# Side-chain swaps in a minibinder against signal peptidase I

The target was signal peptidase I from Amycolatopsis.

Target sequence: MKILALLASAASGLLVLRWAKRRWAVIAVTGSSMTPTFHEGDRILARQRPQAIAVGDVVVLENPGSGPLPVRWTVKRVVAVGGDTVPEEAAGRVAAGAVVPPRHLVVLGDNRALSADSRHHGYFPEDRVFGLALRRLG

Starting binder sequence: GIRAEQRRVVAEARRAAAAGRPLAIRVVLPDENATVDLLYSTEFNEIYLILTKNGKKTLPIAFPPSASDAEVERVFDELEAAV

Backbone model:
């Protein structure tokens, strides 16, 4: 009987699939804060649990929702990381020229006029980063 | 005046929220040396208000479009007290 070998192969396949789902995600863009880079309804491939975050990276952030859903995802661009000074374009809730705390980010939407971001919310902890956007899928 | 314009832009933001659309408004009040800035974000479902008067600019105050009129009036009080 080869039933045990079949079950072991299926279990190995499920473990590989589970590992892949932990590393990658496809995120649907909501809102217009990242236009023209991303538009409402675009799908992006994101790498979860990034080891490092750099200025210029696009991040998927987890935010508590105020509606019936407990978590909302938003997409923003990193303009400063821990140890950097806050650029003038990101001033608001945080002061321009202030030093960003360790493991915190300053983020802006690419559509400055219609983005709520660090100008409104201040620093974002790196532990709120769901993933790095790698590419648009469509 | 400032209070009337704050009420007007919040009413517009509530309509934009009902329509599922973001909104950004700047109202300049030269006679009061003041500016009212409003942003409604669909991503956060929050209205952000900033009051600038006589060169003094408040931090943004956030509240949901579902906030009661009494809560919103308290936001206006806080903004006007900060300038």
């Amino acid at each position: 009987m080869k039933i045990l070998a079949l079950l072991a192969s299926a279990a190995s396949g499920l473990l590989v699939l589970r590992w892949a789902k932990r590393r990658w995600a496809v995120i649907a863009v909501t809102g217009s804060s990242m236009t023209p880079t991303f538009h409402e309804g675009d799908r992006i491939l994101a790498r979860q649990r990034p080891q490092a975050i750099a200025v210029g990276d696009v991040v998927v952030l987890e935010n508590p929702g105020s509606g019936p859903l407990p978590v909302r995802w938003t997409v923003k661009r990193v303009v400063a990381v821990g140890g950097d000074t806050v650029p003038e374009e990101a001033a608001g809730r945080v002061a321009a020229g202030a030093v960003v705390p360790p493991r915190h980010l300053v983020v802006l939407g690419d559509n400055r006029a219609l983005s709520a971001d660090s100008r409104h919310h201040g620093y974002f902890p790196e532990d709120r980063v769901f993933g790095l956007a790698l590419r648009r899928l469509g | 005046g400032i209070r009337a314009e704050q009420r007007r832009v919040v009413a517009e933001a509530r309509r934009a929220a009902a329509a599922g659309r973001p909104l950004a408004i700047r109202v300049v009040l030269p006679d009061e040396n003041a500016t009212v800035d409003l942003l409604y974000s669909t991503e956060f479902n929050e209205i952000y208000l900033i009051l600038t008067k006589n060169g003094k600019k408040t931090l943004p105050i956030a509240f949901p479009p579902s906030a009661s009129d009494a809560e919103v009036e308290r936001v206006f009080d806080e903004l006007e007290a900060a300038v």

Every structure and binding outcome described here came from computation rather than experiment.

## Alanine 24 to isoleucine, tyrosine 48 to asparagine

Binder Ala24 grazed target Ala113 and Leu114, while binder Tyr48 lay against target Ala116, His120 and His121, hydrogen-bonding to the last. Relative to the parent sequence (the best design so far), predicted binding deteriorated sharply. The mutant could not be reliably placed on the target. Losing the aromatic ring was a plausible cause, although neither swap was tested alone.

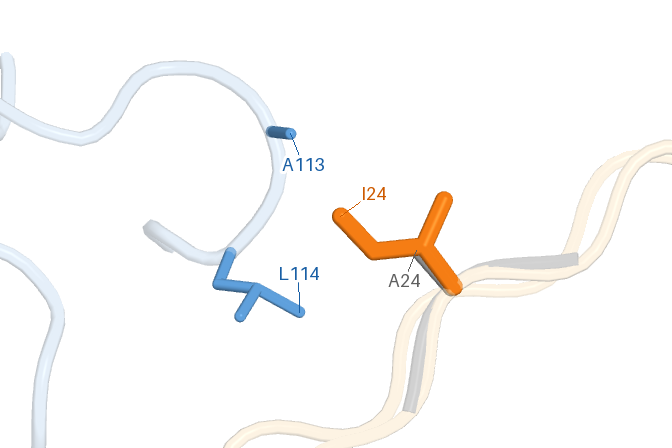
Alanine 24 to isoleucine, overlaid on the parent pose, with the old side chain gray, the new one orange, and target Ala113 and Leu114 blue. Here and below, any dashes link polar atoms that lie close in one sampled model; only those that persist from model to model count as bonds in the text.

## Tyrosine 48 to leucine, leucine 59 to tyrosine

Binder Tyr48 covered target Ala116, His120 and His121, and binder loop residue Leu59 rested on target Arg93. Modelled engagement of the target by this mutant waned. Tyr59 still met Arg93, but Leu48 reached only His120. Elsewhere, binder Glu43 gained hydrogen bonds to target Asn63 and Thr74, while binder Phe44 lost touch with Thr74. The missing ring and hydroxyl at position 48 probably outweighed the gains.

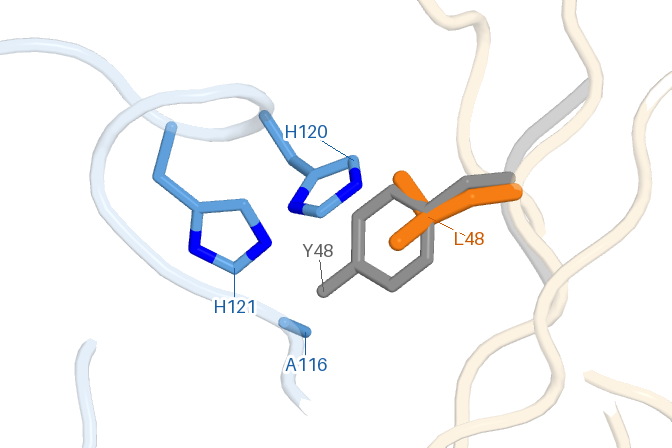
Tyrosine 48 to leucine, with target Ala116, His120 and His121.

## Glutamate 43 to leucine, proline 60 to arginine

Binder loop residue Glu43 touched target Gly31 and Thr74, hydrogen-bonded to Ser33 and formed a salt bridge with Lys76. Binder Pro60 met target His120, and its backbone hydrogen-bonded to Arg93. Put simply, the swaps were predicted to make the binder stick far less tightly. No dependable complex emerged, perhaps because leucine could not replace the carboxylate's polar bonds.

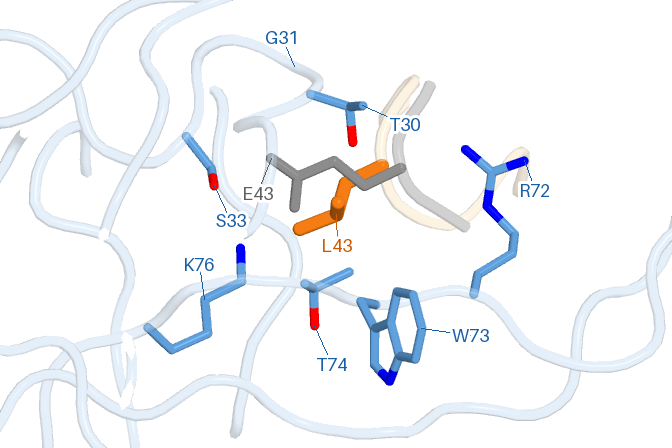
Glutamate 43 to leucine, overlaid on the parent pose near target Ser33, Thr74 and Lys76.

## Serine 41 to phenylalanine, leucine 59 to aspartate

Ser41, on the binder's second strand, brushed target Ala116, and binder Leu59 leaned on target Arg93. With these swaps made, computed binding went down steeply, leaving no trustworthy geometry. Phenylalanine may have crowded the interface, or aspartate may have sacrificed useful nonpolar contact.

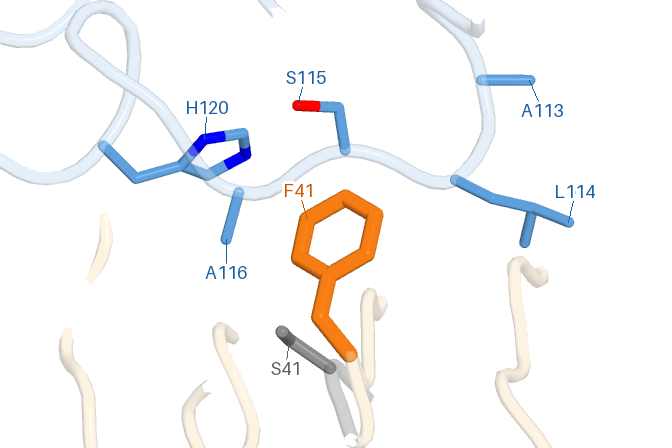
Serine 41 to phenylalanine, overlaid on the parent pose near target Ala116 and His120.

## Threonine 42 to serine, phenylalanine 44 to leucine

In a binder loop, Thr42 skimmed target Gly31, while Phe44 sat among target Asn63, Thr74, Ala116 and His121. Against the parent sequence, predicted binding deteriorated greatly, and the mutant's position became uncertain. Leucine was possibly too small to fill the ring's place, though the serine could have contributed.

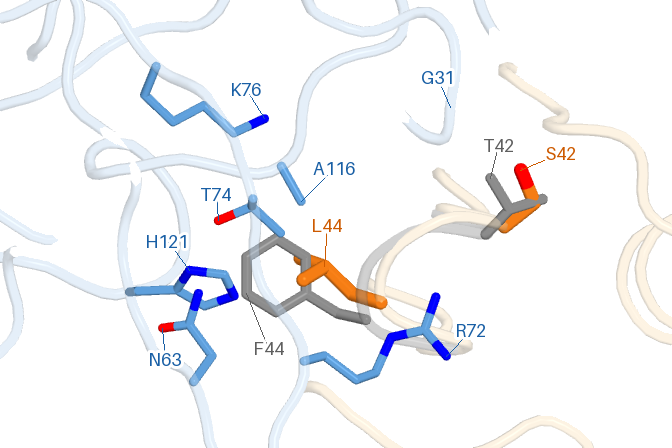
Phenylalanine 44 to leucine and threonine 42 to serine, overlaid on the parent pose near target Gly31, Asn63 and His121.

## Threonine 35 to isoleucine, glutamate 46 to arginine, alanine 62 to glycine

These residues, on the binder's second, third and fourth strands, had no lasting contact with the target. Modelled engagement by the mutant waned severely. No reliable arrangement was found, and the contacts did not explain the loss.

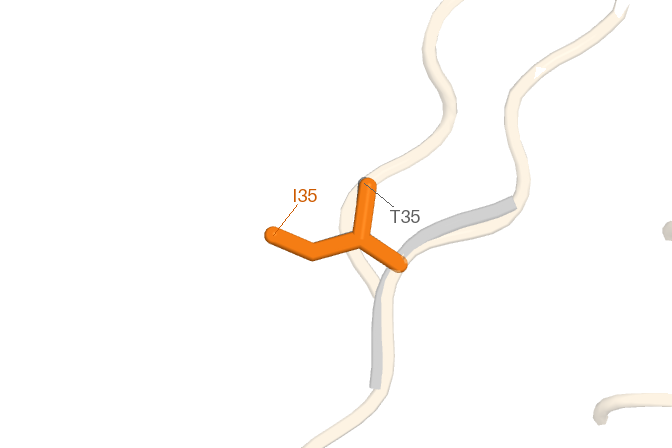
Threonine 35 to isoleucine, overlaid on the parent pose, with no target residue nearby.

## Leucine 39 to histidine, glutamate 46 to glutamine, tyrosine 48 to histidine

Leu39, on the binder's second strand, pressed against target Leu114, Ala116 and His120. Binder Tyr48 shared the latter two and bonded to His121, whereas binder Glu46 had no regular target partner. In short, the mutant was expected to stick much less tightly. Its placement was unresolved, and the more polar histidines may have weakened a largely hydrophobic patch.

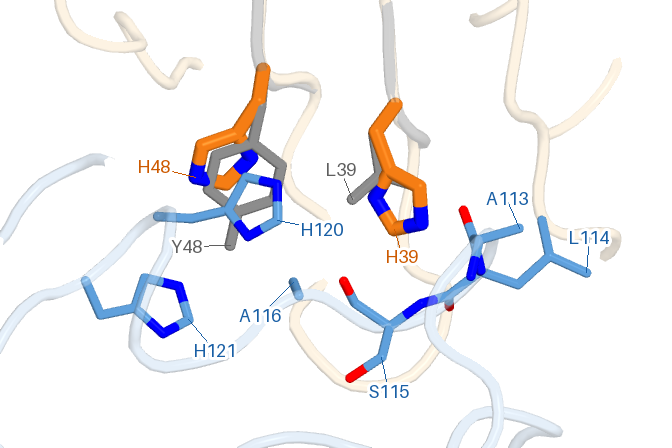
Tyrosine 48 and leucine 39 to histidine, overlaid on the parent pose near target Leu114, His120 and His121.

## Tyrosine 48 to threonine, proline 60 to glutamate

Binder Tyr48 and Pro60 both touched target His120, and hydrogen-bonded to target His121 and Arg93, respectively. When both were swapped, predicted binding went far down, with no credible bound structure. Threonine probably lacked tyrosine's reach, and removing proline may have loosened its loop.

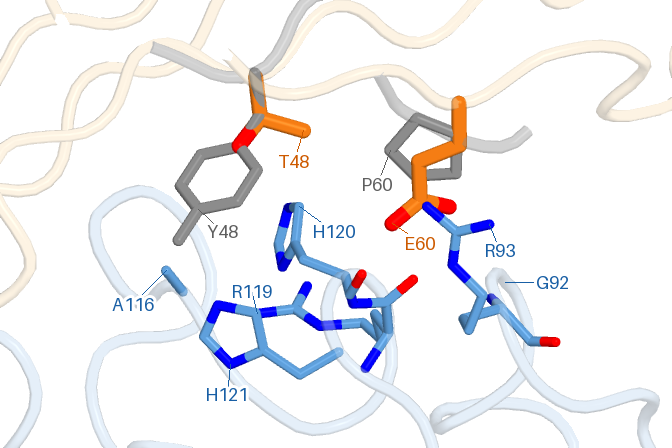
Tyrosine 48 to threonine and proline 60 to glutamate, overlaid on the parent pose near target Arg93, His120 and His121.

## Glutamate 43 to arginine, tyrosine 48 to phenylalanine

Binder Glu43 paired with target Lys76, and binder Tyr48 hydrogen-bonded to target His121. Compared with the parent sequence, computed binding deteriorated drastically. New contacts could not be assigned. Arginine likely put positive charge near Lys76, while phenylalanine lacked the bonding hydroxyl; either could have mattered.

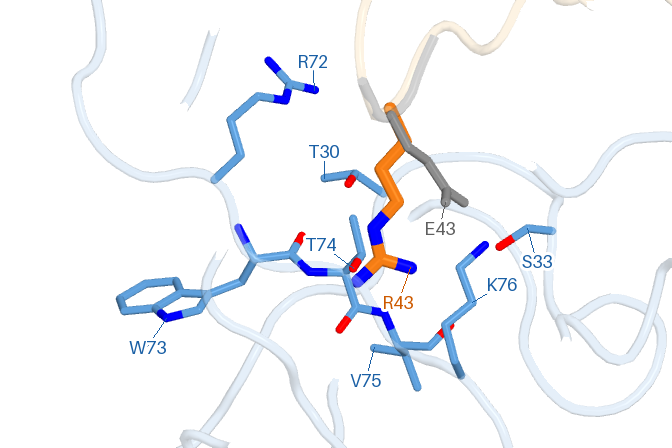
Glutamate 43 to arginine, overlaid on the parent pose near target Ser33 and Lys76.

## Glutamate 43 to glycine, leucine 59 to isoleucine

Binder Glu43 bonded to target Ser33 and Lys76, while binder Leu59 lay on target Arg93. Predicted engagement by this mutant waned greatly, and no convincing complex formed. Because isoleucine was a conservative replacement, the lost carboxylate seemed the likelier cause.

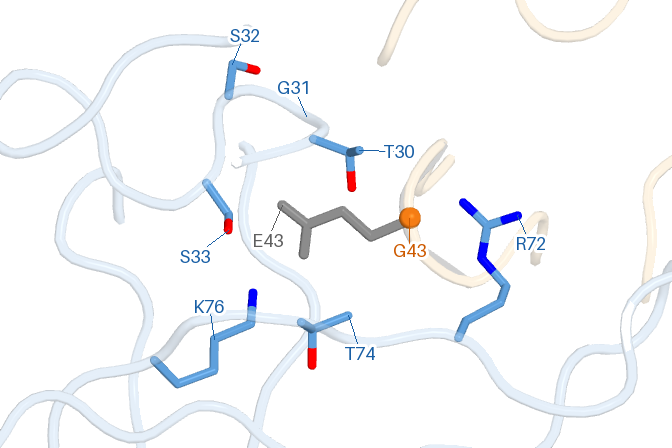
Glutamate 43 to glycine, overlaid on the parent pose near target Gly31, Ser33 and Lys76.

## Threonine 35 to isoleucine, phenylalanine 44 to tryptophan

Binder Thr35 made no sustained target contact, whereas binder Phe44 touched target Asn63, Thr74, Ala116 and His121. Put simply, the swaps made the binder stick more tightly in the prediction, and this mutant became the parent sequence.

Trp44 kept those contacts, reached target Phe124 and hydrogen-bonded to the backbone of Ala116. Binder Glu43 traded its packing against Thr74 for a hydrogen bond, and its own backbone bonded to Asn63. Ile35 remained unengaged. The larger indole, with its NH donor, plausibly helped, but its effect was not isolated.

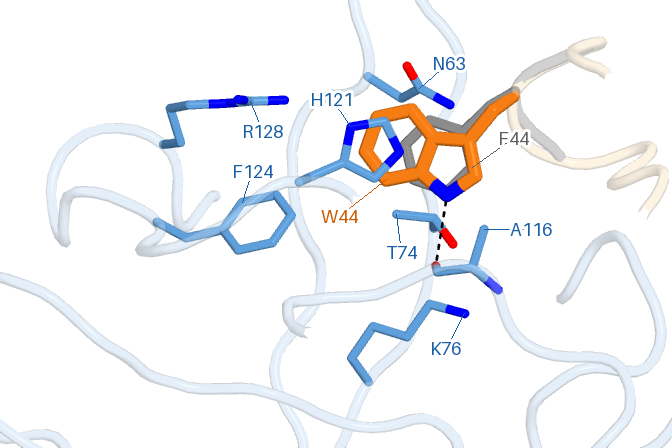
Phenylalanine 44 to tryptophan, with target Asn63, Ala116, His121 and Phe124.

## Leucine 23 to methionine, leucine 39 to tyrosine, asparagine 45 to lysine

Binder Leu23 and Asn45 lightly touched target Leu114 and Leu69, respectively, and binder Leu39 nestled against target Leu114, Ala116 and His120. With these swaps, modelled binding went down sharply. No secure placement resulted. Tyrosine may have been too bulky at position 39, although the other swaps could have shared the blame.

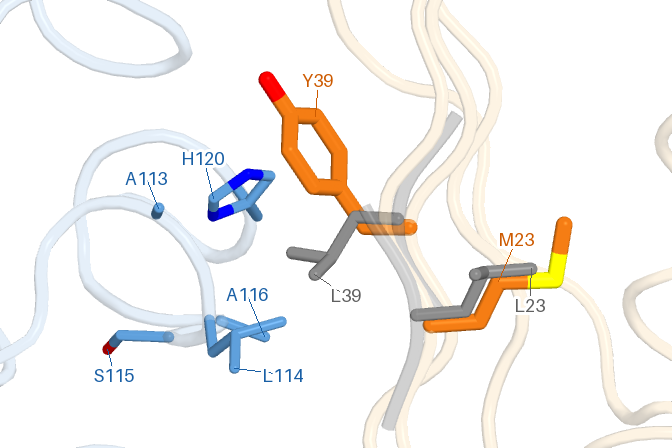
Leucine 39 to tyrosine and leucine 23 to methionine, with target Leu114, Ala116 and His120.

## Leucine 39 to phenylalanine, glutamate 43 to arginine

Binder Leu39 met target Leu114, Ala116 and His120, while binder Glu43 bonded to target Ser33, Asn63, Thr74 and Lys76. Relative to the parent sequence, predicted binding deteriorated severely, leaving the interface undefined. A ring at 39 and charge reversal at 43 had each accompanied earlier losses, so both remained suspect.

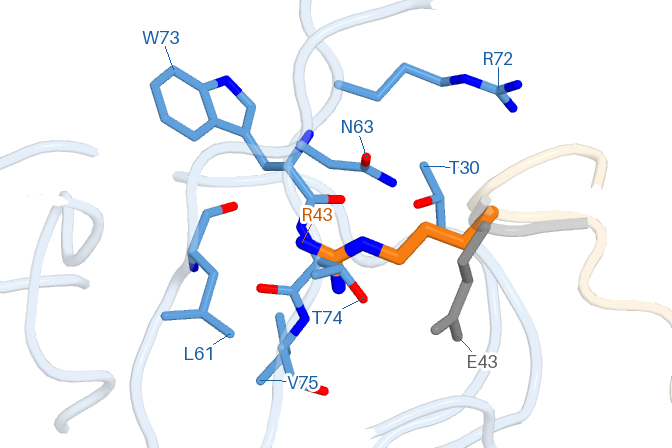
Glutamate 43 to arginine, overlaid on the parent pose near target Asn63 and Thr74.

## Valine 9 to threonine, alanine 62 to glycine

Neither Val9, in the binder's first helix, nor Ala62, in its fourth strand, consistently touched the target. Computed engagement by the mutant intensified, and both swaps entered the parent sequence. The new residues also lacked lasting target contacts, leaving the gain unexplained.

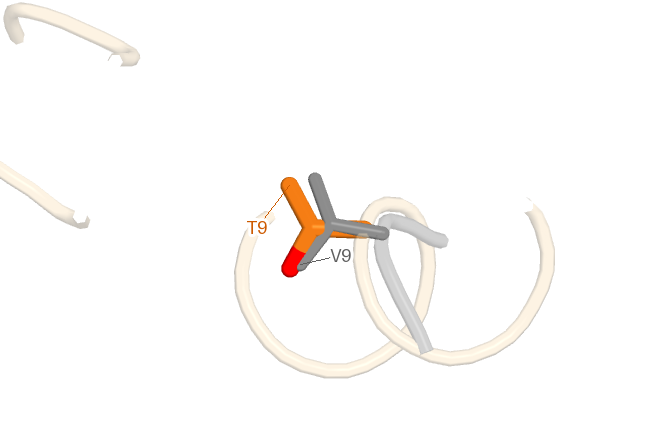
Valine 9 to threonine, with no target residue nearby.

## Tryptophan 44 to phenylalanine, glutamate 46 to arginine

Binder Trp44 now contacted target Asn63, Ala116, His121 and Phe124 and bonded to the Ala116 backbone; binder Glu46 had no stable target partner. In plain terms, the mutant was predicted to stick far less tightly. It could not be positioned with confidence. Losing the indole may have contributed, but perhaps only in combination with the charge change at 46.

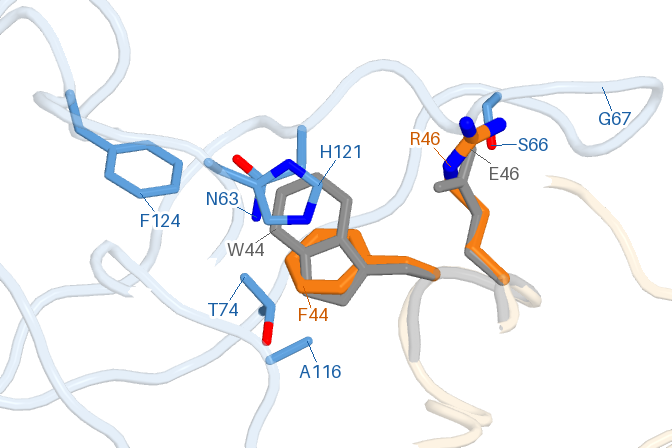
Tryptophan 44 to phenylalanine and glutamate 46 to arginine, overlaid on the parent pose near target Asn63, Ala116 and Phe124.

## Tryptophan 44 to phenylalanine, isoleucine 61 to serine

Binder Trp44 held the same contacts, and Ile61, on the binder's fourth strand, grazed target Arg93. With these swaps made, predicted binding stayed roughly put, and the parent sequence was retained. Phe44 touched target Asn63, Thr74, Ala116 and His121, without the Phe124 contact or the hydrogen bond, and Ser61 made no persistent contact. Tryptophan thus appeared dispensable here, unless the serine offset its loss.

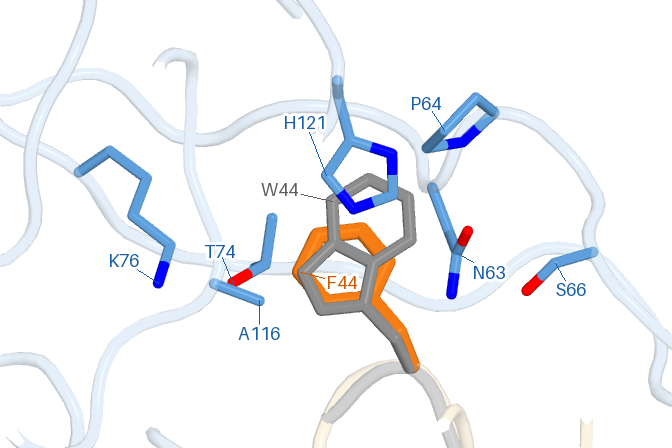
Tryptophan 44 to phenylalanine, with target Asn63, Thr74, Ala116 and His121.

## Glutamate 46 to arginine, isoleucine 50 to threonine, threonine 58 to serine

Binder Glu46 and Ile50, on the third strand, and Thr58, in a loop, all lacked regular target contacts. Against the parent sequence, predicted binding improved, and the swaps were kept. None of the new residues steadily met the target, though binder Trp44 regained contact with target Thr74. An indirect adjustment was possible, but no single swap could be credited.

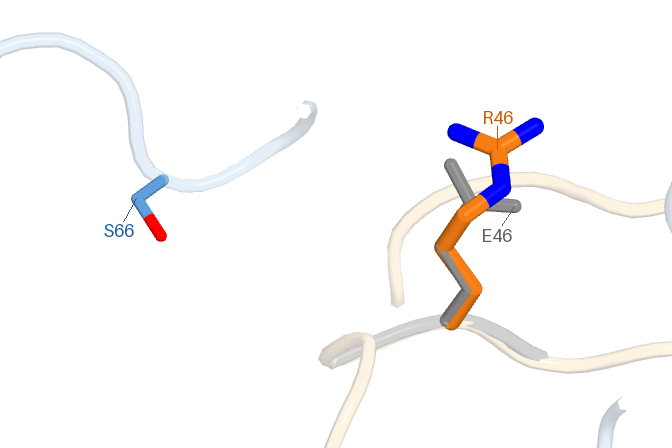
Glutamate 46 to arginine, with target Ser66.

## What the predictions favored

That last mutant was the best design overall, with predicted binding far better than at the start and a confidently modelled interface. It carried Thr9, Ile35, Trp44, Arg46, Thr50, Ser58 and Gly62 in place of the original residues.

Final binder sequence: GIRAEQRRTVAEARRAAAAGRPLAIRVVLPDENAIVDLLYSTEWNRIYLTLTKNGKKSLPIGFPPSASDAEVERVFDELEAAV

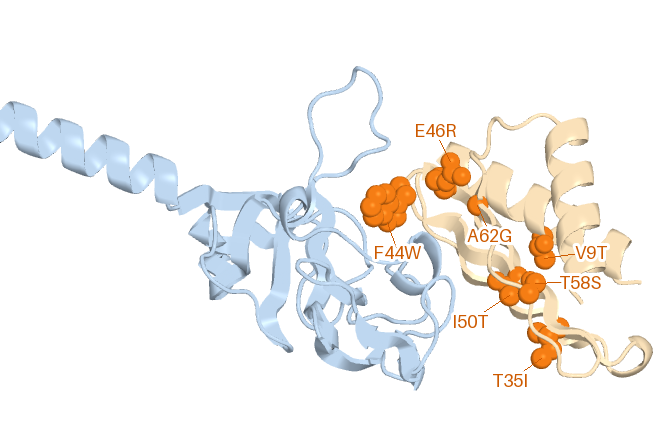
The final complex, with the target pale blue, the binder pale orange and side chains differing from the start as orange spheres.

The predictions favored an acidic side chain at binder position 43, where glutamate bonded to target Ser33 and Lys76, and an aromatic one at 44. Tryptophan there reached target Phe124 and the Ala116 backbone, although phenylalanine served about as well in one mutant. They also favored binder Tyr48 against target His120 and His121, and the aliphatic Leu39 against target Leu114, Ala116 and His120. Binder Pro22 on target Leu114, and binder Leu59 and Pro60 beside target Arg93, completed the interface.

Swaps to avoid, all judged in combinations, included removing or reversing the charge at 43, placing rings at 39 or 41, shrinking 44 to leucine, and replacing Tyr48, Leu59 or Pro60. Positions without steady target contacts appeared to depend on context: Ile35, Arg46 and Gly62 were strongly disfavored when introduced together into the starting binder, yet all belonged to the design that the predictions favored most.